# A nanobody against Streptomyces arsenate reductase

A glutamate on one helix of Streptomyces arsenate reductase accepted hydrogen bonds from three consecutive residues of the starting nanobody. The site continued from that helix across neighbouring strands and loops to a helix near the C terminus. Every structure and binding outcome described here was computed, and none was measured.

Target sequence: MEIWINPACSKCRSALTLLDAEGADYTVRRYLEDVPSQGEIREVLERLGLEPWDITRTGEAAAGELGLKEWPRDAGSRERWIAALAEHPELIQRPIITAEDGTAVVARSEDAVRDALSRQTPDA

Starting nanobody: QVQLVETGGGLVQAGGSLRLSCAASGNTFGIFRMGWYRQAPGKQRELVAAIFKLGTTNYADSVQGRFTISRDNAKNAVYLQMNSLTPEDTAVYFCNAVQRAAYPDSPRPSYWGQGTQVTVSS

Computed backbone of the complex, before any changes:
């Protein structure tokens, strides 16, 4: 289990508190310091089952500067969005948990964190 | 809302091969991961292999190099080629599918097949 963390984010701290309370074994990636490549973002999006615009924080200054509201949200623009997330990692929604079953979640709720935990021991 | 049907299980001698198939039907939009789990008597269900829409794969260590998962997106099907089988591979094999949630931070729906028996004789 890996978790992408911004330590300043309350949702990140809440996710870690819940993982610790459940005794989960995880590694931390500080994605603002250890910035993910376009390839890593592409893989994480595949594991999320989401598109890059689904995980873009549109309230960030970089979103306004790039004019992200005007960008198309289609297959032809997908790589442009991924490049923007790699160049401006503050745009990446957090935390993101990659579970041992290979799926990932945007873990901003207790239910999402528990969904990731359930994939360490699949429901029979 | 999604039905998964497994085929290809059976009895095989050690060192042999089997190919499992799983087809998804129903509301298959947004399925982004399909895979295989197995459960032997007295053991917990464990991940065997999984494949994502664009081809990323995950394998259990115990099957790495012997099993190959593949996917046919047009048929909504996933396949598990199992080679060099041993009695330790004897289990019920279940197909699994994970569907995109309505919102990025919501739990994802998960669907299971009924399972197919694989028996490896020594």
């Amino acid at each position: 289990m890996e978790i992408w963390i911004n330590p300043a984010c309350s949702k990140c701290r809440s996710a870690l508190t819940l993982l610790d309370a459940e005794g989960a074994d995880y590694t931390v990636r500080r994605y603002l310091e250890d910035v993910p490549s376009q390839g890593e973002i592409r893989e994480v999006l595949e594991r999320l089952g989401l598109e890059p615009w689904d995980i873009t924080r549109t309230g960030e200054a970089a979103a306004g500067e790039l004019g992200l509201k005007e960008w198309p949200r289609d297959a032809g623009s997908r790589e442009r969005w991924i490049a923007a997330l790699a160049e401006h990692p503050e745009l990446i929604q957090r935390p993101i948990i990659t579970a041992e079953d290979g799926t990932a979640v945007v873990a901003r709720s207790e239910d999402a964190v528990r969904d990731a935990l359930s994939r360490q021991t699949p429901d029979a | 809302q999604v039905q998964l049907v497994e085929t290809g299980g059976g009895l095989v001698q050690a060192g042999g091969s089997l190919r499992l198939s799983c087809a998804a039907s129903g509301n298959t939009f947004g399925i982004f991961r399909m895979g295989w789990y197995r459960q032997a008597p007295g053991k917990q269900r464990e991940l065997v292999a999984a494949i994502f829409k664009l081809g990323t794969t995950n394998y259990a260590d115990s099957v790495q190099g012997r099993f190959t998962i593949s996917r046919d997106n047009a048929k909504n099907a996933v396949y598990l080629q199992m080679n060099s089988l041993t009695p330790e591979d004897t289990a019920v094999y279940f197909c699994n599918a994970v569907q995109r949630a309505a919102y990025p931070d919501s739990p994802r729906p998960s669907y299971w097949g009924q399972g197919t028996q694989v028996t490896v004789s020594s």

Numbering runs sequentially along each chain, without an antibody scheme, and residues belong to the nanobody unless assigned to the target. Each design was built on the running best and compared with it.

## p.Pro107Glu

Pro107 in CDR3 rested against target Asp111 and Asp115. With glutamate there, predicted binding fell sharply. No reliable pose emerged, perhaps because the substitution put a negative charge beside two aspartates and removed proline's restraint on the loop.

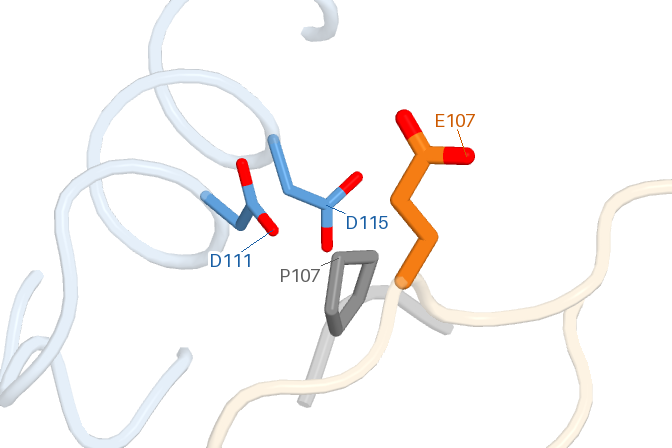
The p.Pro107Glu variant is overlaid on the earlier pose, with the old side chain gray, the new one orange, and target Asp111 and Asp115 blue. Each close-up shows one of several predicted models, with close polar atoms joined by dashes; the text counts only contacts that most of the models share.

## p.Arg33Glu/p.Gly55Leu

Arg33 in CDR1 lay against target Asp101 and Thr103 and hydrogen-bonded to the Asp101 backbone, while the backbone of Gly55 in CDR2 bonded to target Glu46. All told, the variant was predicted to bind far more weakly. It had no dependable pose. Charge repulsion at position 33 or strain in the CDR2 turn could each have been responsible.

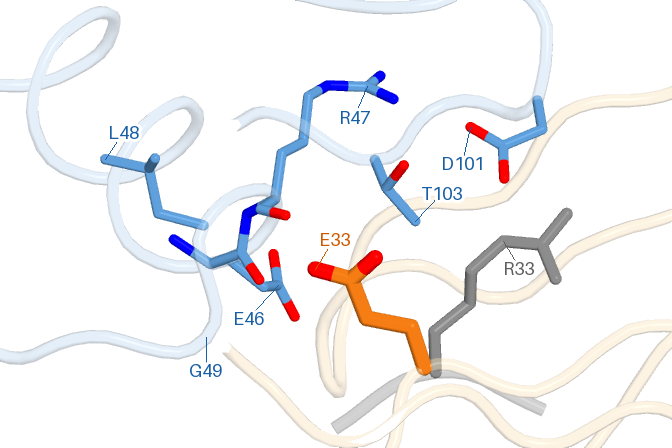
The p.Arg33Glu substitution is overlaid on the earlier pose near target Asp101 and Thr103.

## p.Arg108Tyr

Arg108 in CDR3 formed a salt bridge with target Asp115, and its other contacts included hydrogen bonds to target Thr103 and the Ala104 backbone and packing against target Val105. Tyrosine greatly weakened predicted binding. The complex could not be modelled confidently, plausibly because a neutral ring cannot replace arginine's charge and multiple hydrogen-bond donors.

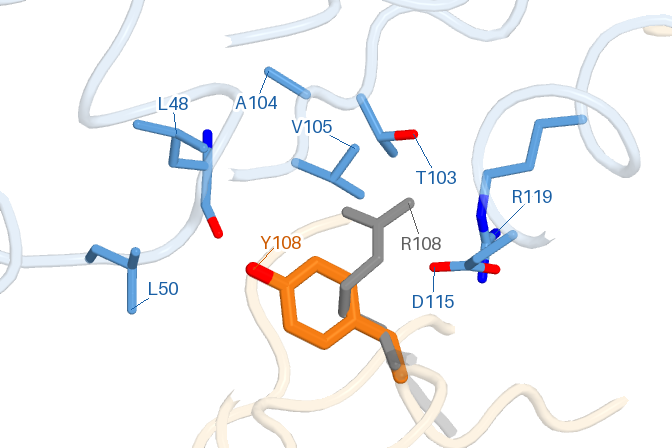
The p.Arg108Tyr variant is overlaid on the earlier pose among target Thr103, Ala104, Val105 and Asp115.

## p.Val98Pro

Val98 in CDR3 only grazed target Thr103 and Arg119. Predicted binding went down with proline, and the pose became uncertain. Such light contacts explained little, but proline may have distorted the base of the loop.

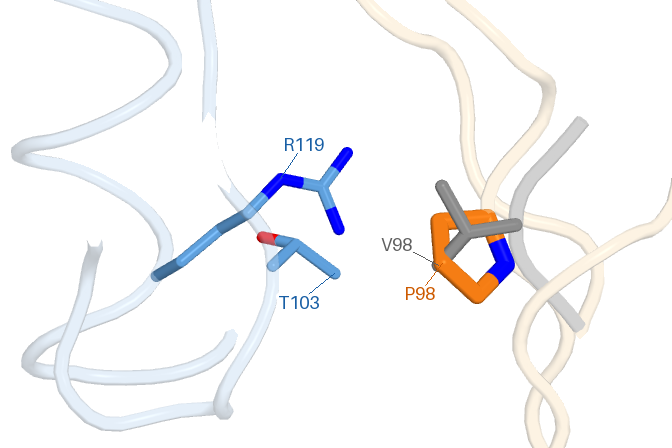
The p.Val98Pro variant is overlaid on the earlier pose near target Thr103 and Arg119.

## p.Ser106Gly

Ser106 in CDR3 had no lasting contact with the target. The glycine variant was predicted to bind about as well, and it was not retained. Gly106 also stayed clear of the target. Arg100 gained a hydrogen bond to the backbone of target Gly49, while Asp105 and Pro107 lost contacts, changes that may have offset each other.

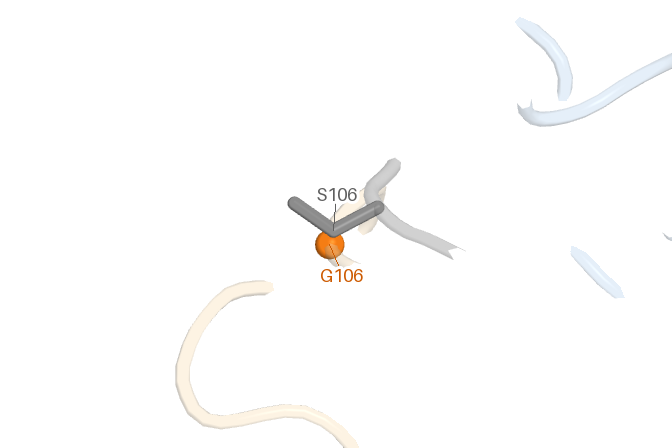
The p.Ser106Gly substitution is shown with no target residue close enough to draw.

## p.Phe52Thr

Phe52 in CDR2 packed against target Glu46, Arg47, Gly102 and Thr103. Threonine weakened predicted binding severely and left no trustworthy pose. The small side chain probably could not span the target's helix and strand as the ring had.

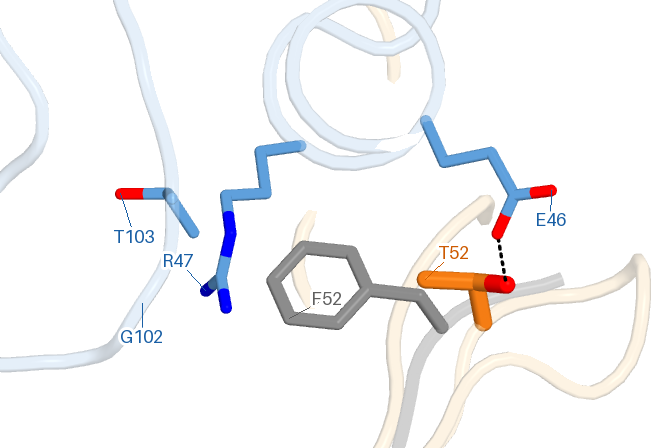
The p.Phe52Thr substitution is shown with target Glu46, Arg47, Gly102 and Thr103.

## p.Arg33Tyr

Tyrosine replaced the arginine lying against target Asp101 and Thr103. Predicted binding dropped steeply, with no convincing pose. The hydrogen bond to the target backbone may have been missed, or the rigid, hydroxyl-tipped ring may have fitted poorly.

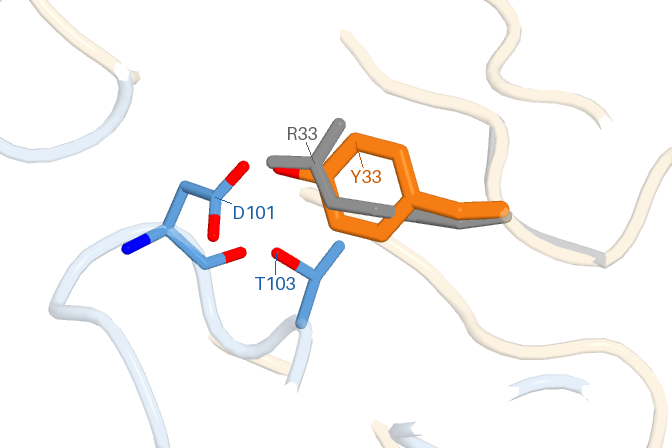
The p.Arg33Tyr variant is overlaid on the earlier pose beside target Asp101 and Thr103.

## p.Phe52Trp/p.Asp105Glu

Phe52 bridged the target's helix and strand, and the backbone of Asp105 in CDR3 hydrogen-bonded to target Ser109. Overall, this variant was expected to bind much more weakly. Its pose was unresolved. Tryptophan may have been too bulky, although its effect could not be separated from that of the longer acid.

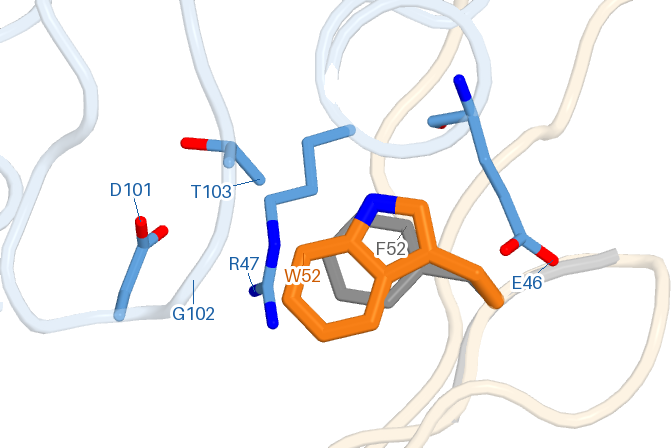
The p.Phe52Trp substitution is overlaid on the earlier pose near target Glu46, Arg47, Gly102 and Thr103.

## p.Arg33Phe

Phenylalanine replaced Arg33, which both packed on and hydrogen-bonded to target Asp101. The substitution greatly strengthened predicted binding, and this design became the running best.

Phe33 still packed against target Asp101 and Thr103, but without the hydrogen bond. Framework Tyr37 now bonded to target Asp101 and Arg119, and Asn58 switched from target Arg47 to the backbone of target Glu100. Pro107 and Arg108 each lost a contact. The compact, nonpolar ring apparently preserved the packing while letting neighbours supply the polar interactions. Tyrosine's very different result suggested that even one added hydroxyl was poorly accommodated.

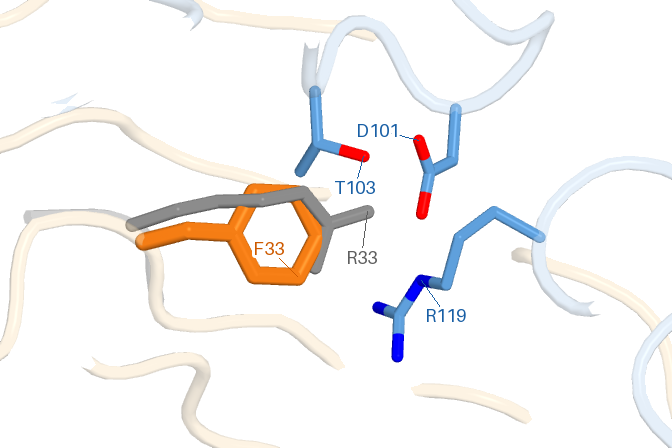
The p.Arg33Phe substitution is shown with target Asp101, Thr103 and Arg119.

## p.Ser110Arg

Ser110 in CDR3 hydrogen-bonded to target Arg119. With arginine, predicted binding fell a long way. The pose shifted, Arg110 bonded to target Ser118, and Tyr37 lost its bond to target Arg119. The new positive charge sat close to that target arginine, making repulsion a likely cause.

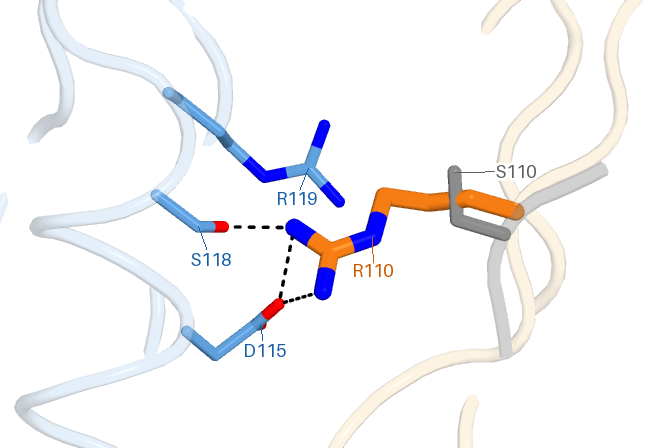
The p.Ser110Arg substitution is shown with target Asp115, Ser118 and Arg119.

## p.Asp105Arg/p.Arg108Phe

Asp105 touched target Val106 and Ser109, and Arg108 held the salt bridge to target Asp115. All told, the variant was predicted to bind more weakly. It adopted a different pose, with Arg105 forming a salt bridge to target Asp25 and Phe108 packing on the same residue. Losing Arg108 may have released the original pose, but the charge reversal could also have contributed.

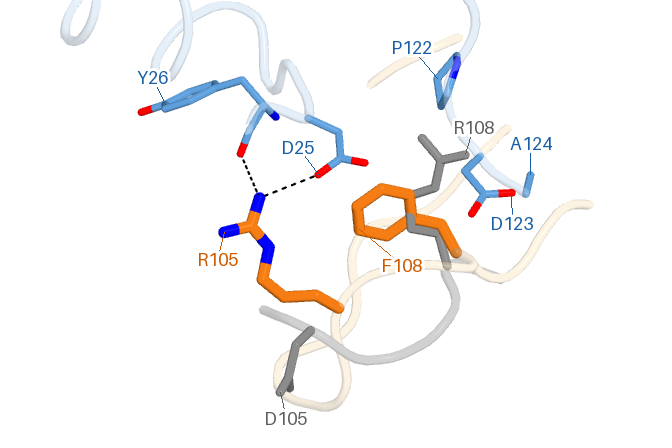
The p.Asp105Arg/p.Arg108Phe substitutions are shown near target Asp25 and Asp123, with the old binder overlaid on the new pose.

## p.Asn96Met

Asn96, at the base of CDR3, hydrogen-bonded to target Arg119. Methionine weakened predicted binding drastically, and no firm pose was found. The longer, nonpolar side chain was probably a poor substitute for the amide facing that arginine.

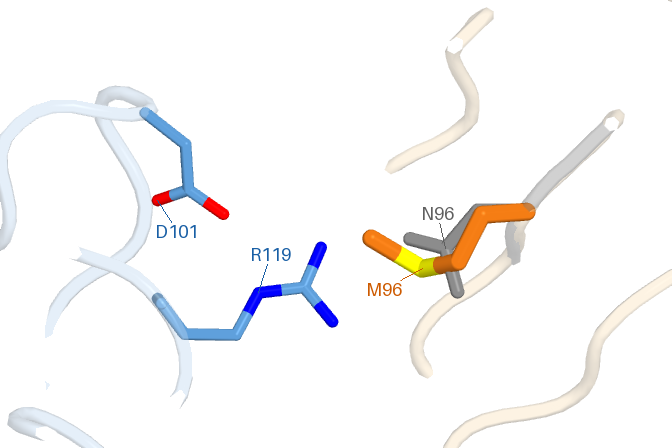
The p.Asn96Met variant is overlaid on the earlier pose near target Asp101 and Arg119.

## p.Phe33Trp

Phe33 lay against target Asp101 and Thr103. Predicted binding plunged with tryptophan, leaving no credible pose. As with tyrosine, a ring larger than phenylalanine's seemed not to fit.

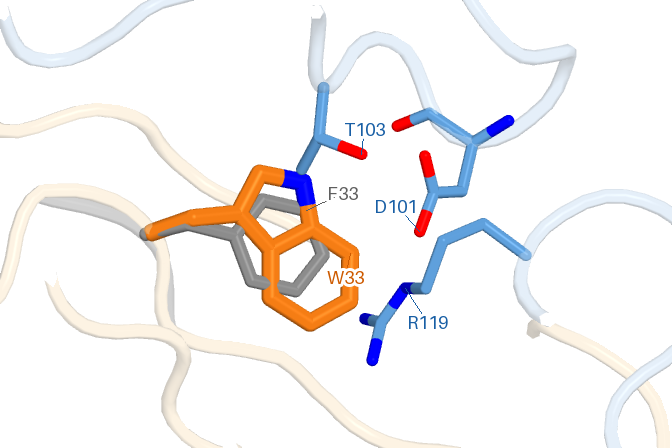
The p.Phe33Trp variant is overlaid on the earlier pose beside target Asp101, Thr103 and Arg119.

## p.Gln99Glu/p.Ser106Gly

Neither Gln99 nor Ser106 in CDR3 touched the target consistently. The variant was predicted to bind more strongly, and both substitutions were carried forward.

Neither new residue made a steady contact. Asp105 gained packing against target Arg108, while Asp105, Pro107 and the nanobody's own Arg108 each lost an interaction, so the contacts did not explain the gain. Glycine alone had made little difference, but that was in an earlier background, and Glu99 was never tested alone.

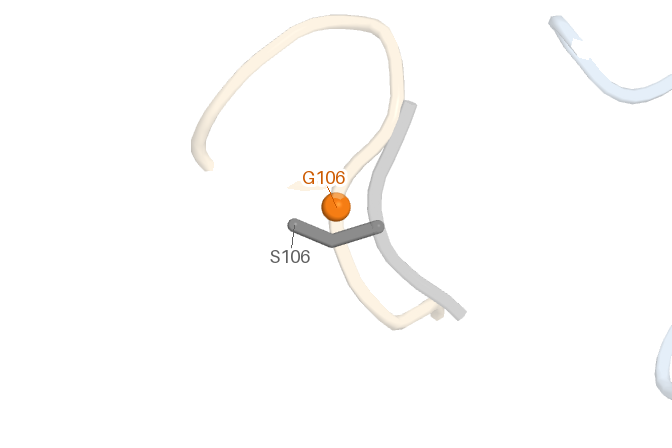
The p.Ser106Gly substitution is shown without target residues, none being close enough to draw.

## p.Lys53Ser

Lys53 in CDR2 made no persistent target contact. Serine strengthened predicted binding, giving a new running best. Ser53 just brushed target Glu46, Arg100 gained packing on target Gly49, and Asp105 left target Arg108. The smaller residue may have helped CDR2 settle against the helix, though the contacts gave little evidence.

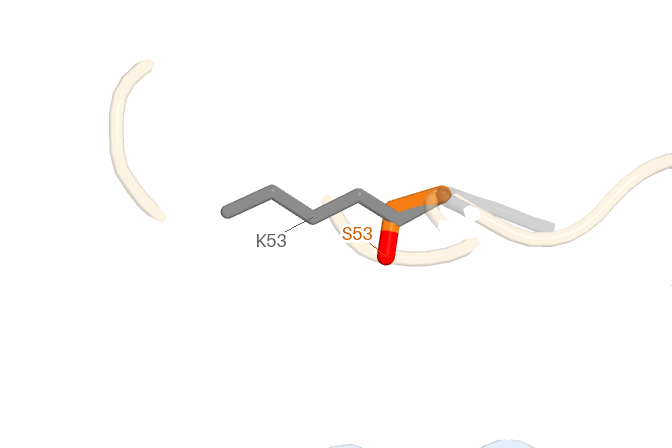
The p.Lys53Ser substitution is shown with no target residue near enough to include.

## p.Phe33Arg

This design restored arginine in place of the ring against target Asp101 and Thr103. Predicted binding went down sharply. Arg33 made both a hydrogen bond and a salt bridge to target Asp101, yet Tyr37 lost its bonds to target Asp101 and Arg119, and Asn58 lost its bond to the Asp101 backbone. An attractive charge pair thus appeared to displace a more valuable network.

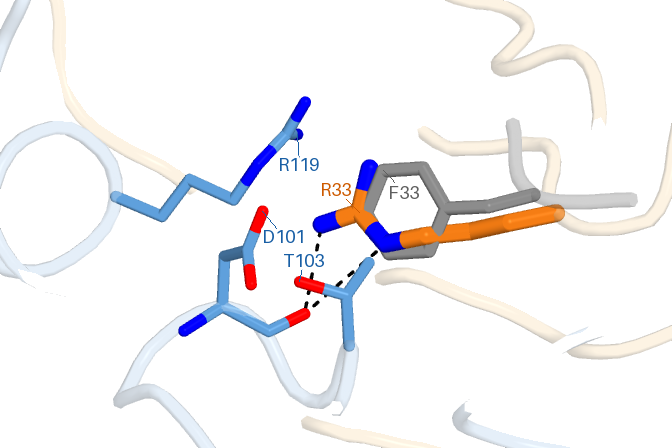
The p.Phe33Arg substitution is shown with target Asp101, Thr103 and Arg119.

## p.Phe33Asn/p.Ser53Lys

Phe33 packed on target Asp101 and Thr103, and Ser53 lightly touched target Glu46. Overall, the variant was expected to bind far more weakly. It took a different pose, with Lys53 contacting target Glu22 and Asn33 skimming target Glu22 and Gly23. Two favorable substitutions had been undone together, so neither change could be singled out.

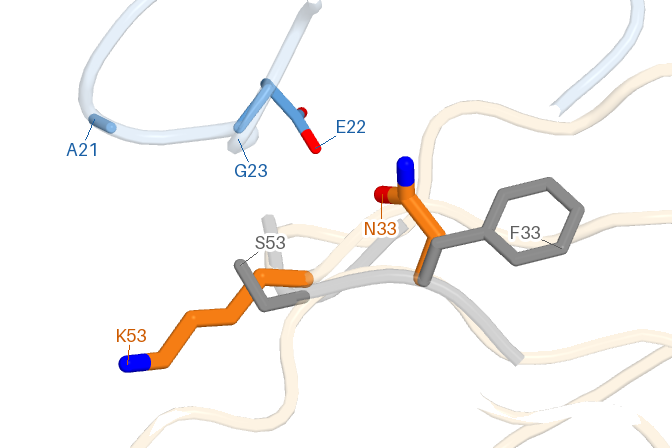
The p.Phe33Asn/p.Ser53Lys substitutions are shown near target Glu22 and Gly23, with the old binder overlaid on the new pose.

## p.Phe33Thr/p.Asn96Gln

Phe33 covered target Asp101 and Thr103, while Asn96 bonded to target Arg119. The pair greatly weakened predicted binding. Thr33 reached only target Thr103, and Gln96 made no steady contact. Tyr37 lost both hydrogen bonds, and Arg108 gave up its salt bridge to target Asp115 for contacts with target Leu48. Either the missing ring or the lengthened amide could have unsettled the network.

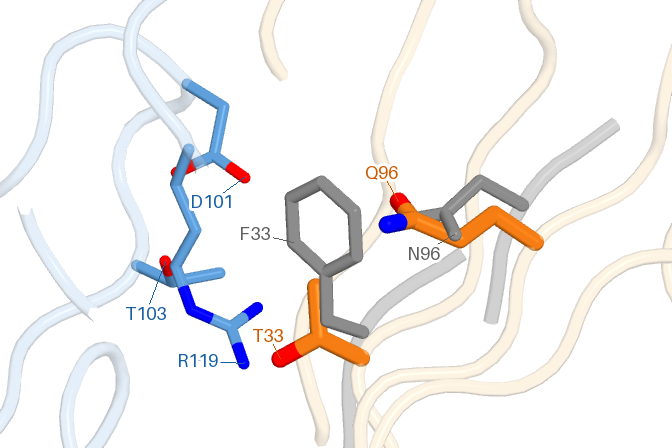
The p.Phe33Thr/p.Asn96Gln substitutions are shown with target Asp101, Thr103 and Arg119.

## The design carried forward

The best design was p.Arg33Phe/p.Lys53Ser/p.Gln99Glu/p.Ser106Gly. It had a confidently modelled interface and was predicted to bind far better than the starting nanobody.

Final nanobody: QVQLVETGGGLVQAGGSLRLSCAASGNTFGIFFMGWYRQAPGKQRELVAAIFSLGTTNYADSVQGRFTISRDNAKNAVYLQMNSLTPEDTAVYFCNAVERAAYPDGPRPSYWGQGTQVTVSS

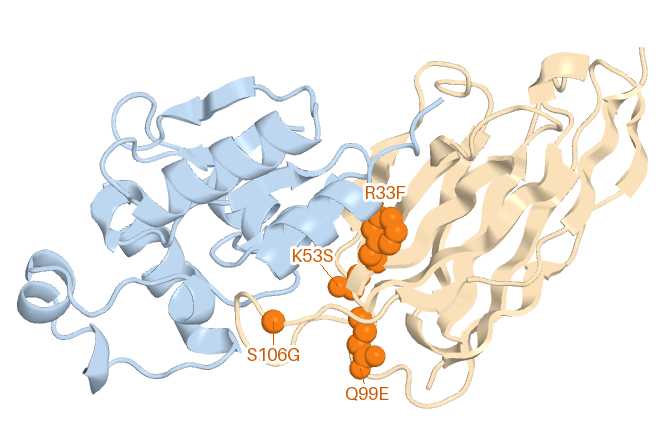
The final complex is shown with the target pale blue, the nanobody pale orange, and side chains that differ from the start as orange spheres.

## What this target asks of a binder

The predictions favored phenylalanine at position 33, against target Asp101 and Thr103, and at position 52, across target Glu46, Arg47, Gly102 and Thr103. Around these rings, the preferred design used neutral polar groups: residues 54 to 56 bonded to target Glu46, Tyr37 and Asn58 to target Asp101, and Tyr37, Asn96 and Ser110 to target Arg119. Arg108 supplied the positive charge for target Asp115. Serine was favored over lysine at position 53, and Glu99 with Gly106 helped as a pair for reasons that remained unclear.

The predictions argued against larger rings or arginine at position 33, a small residue at 52, methionine at 96, proline at 98, an acid at 107, an aromatic at 108 and a positive charge at 110. Complementary charge was not enough at this site, since even a salt bridge to target Asp101 was disfavored when the surrounding hydrogen bonds were lost.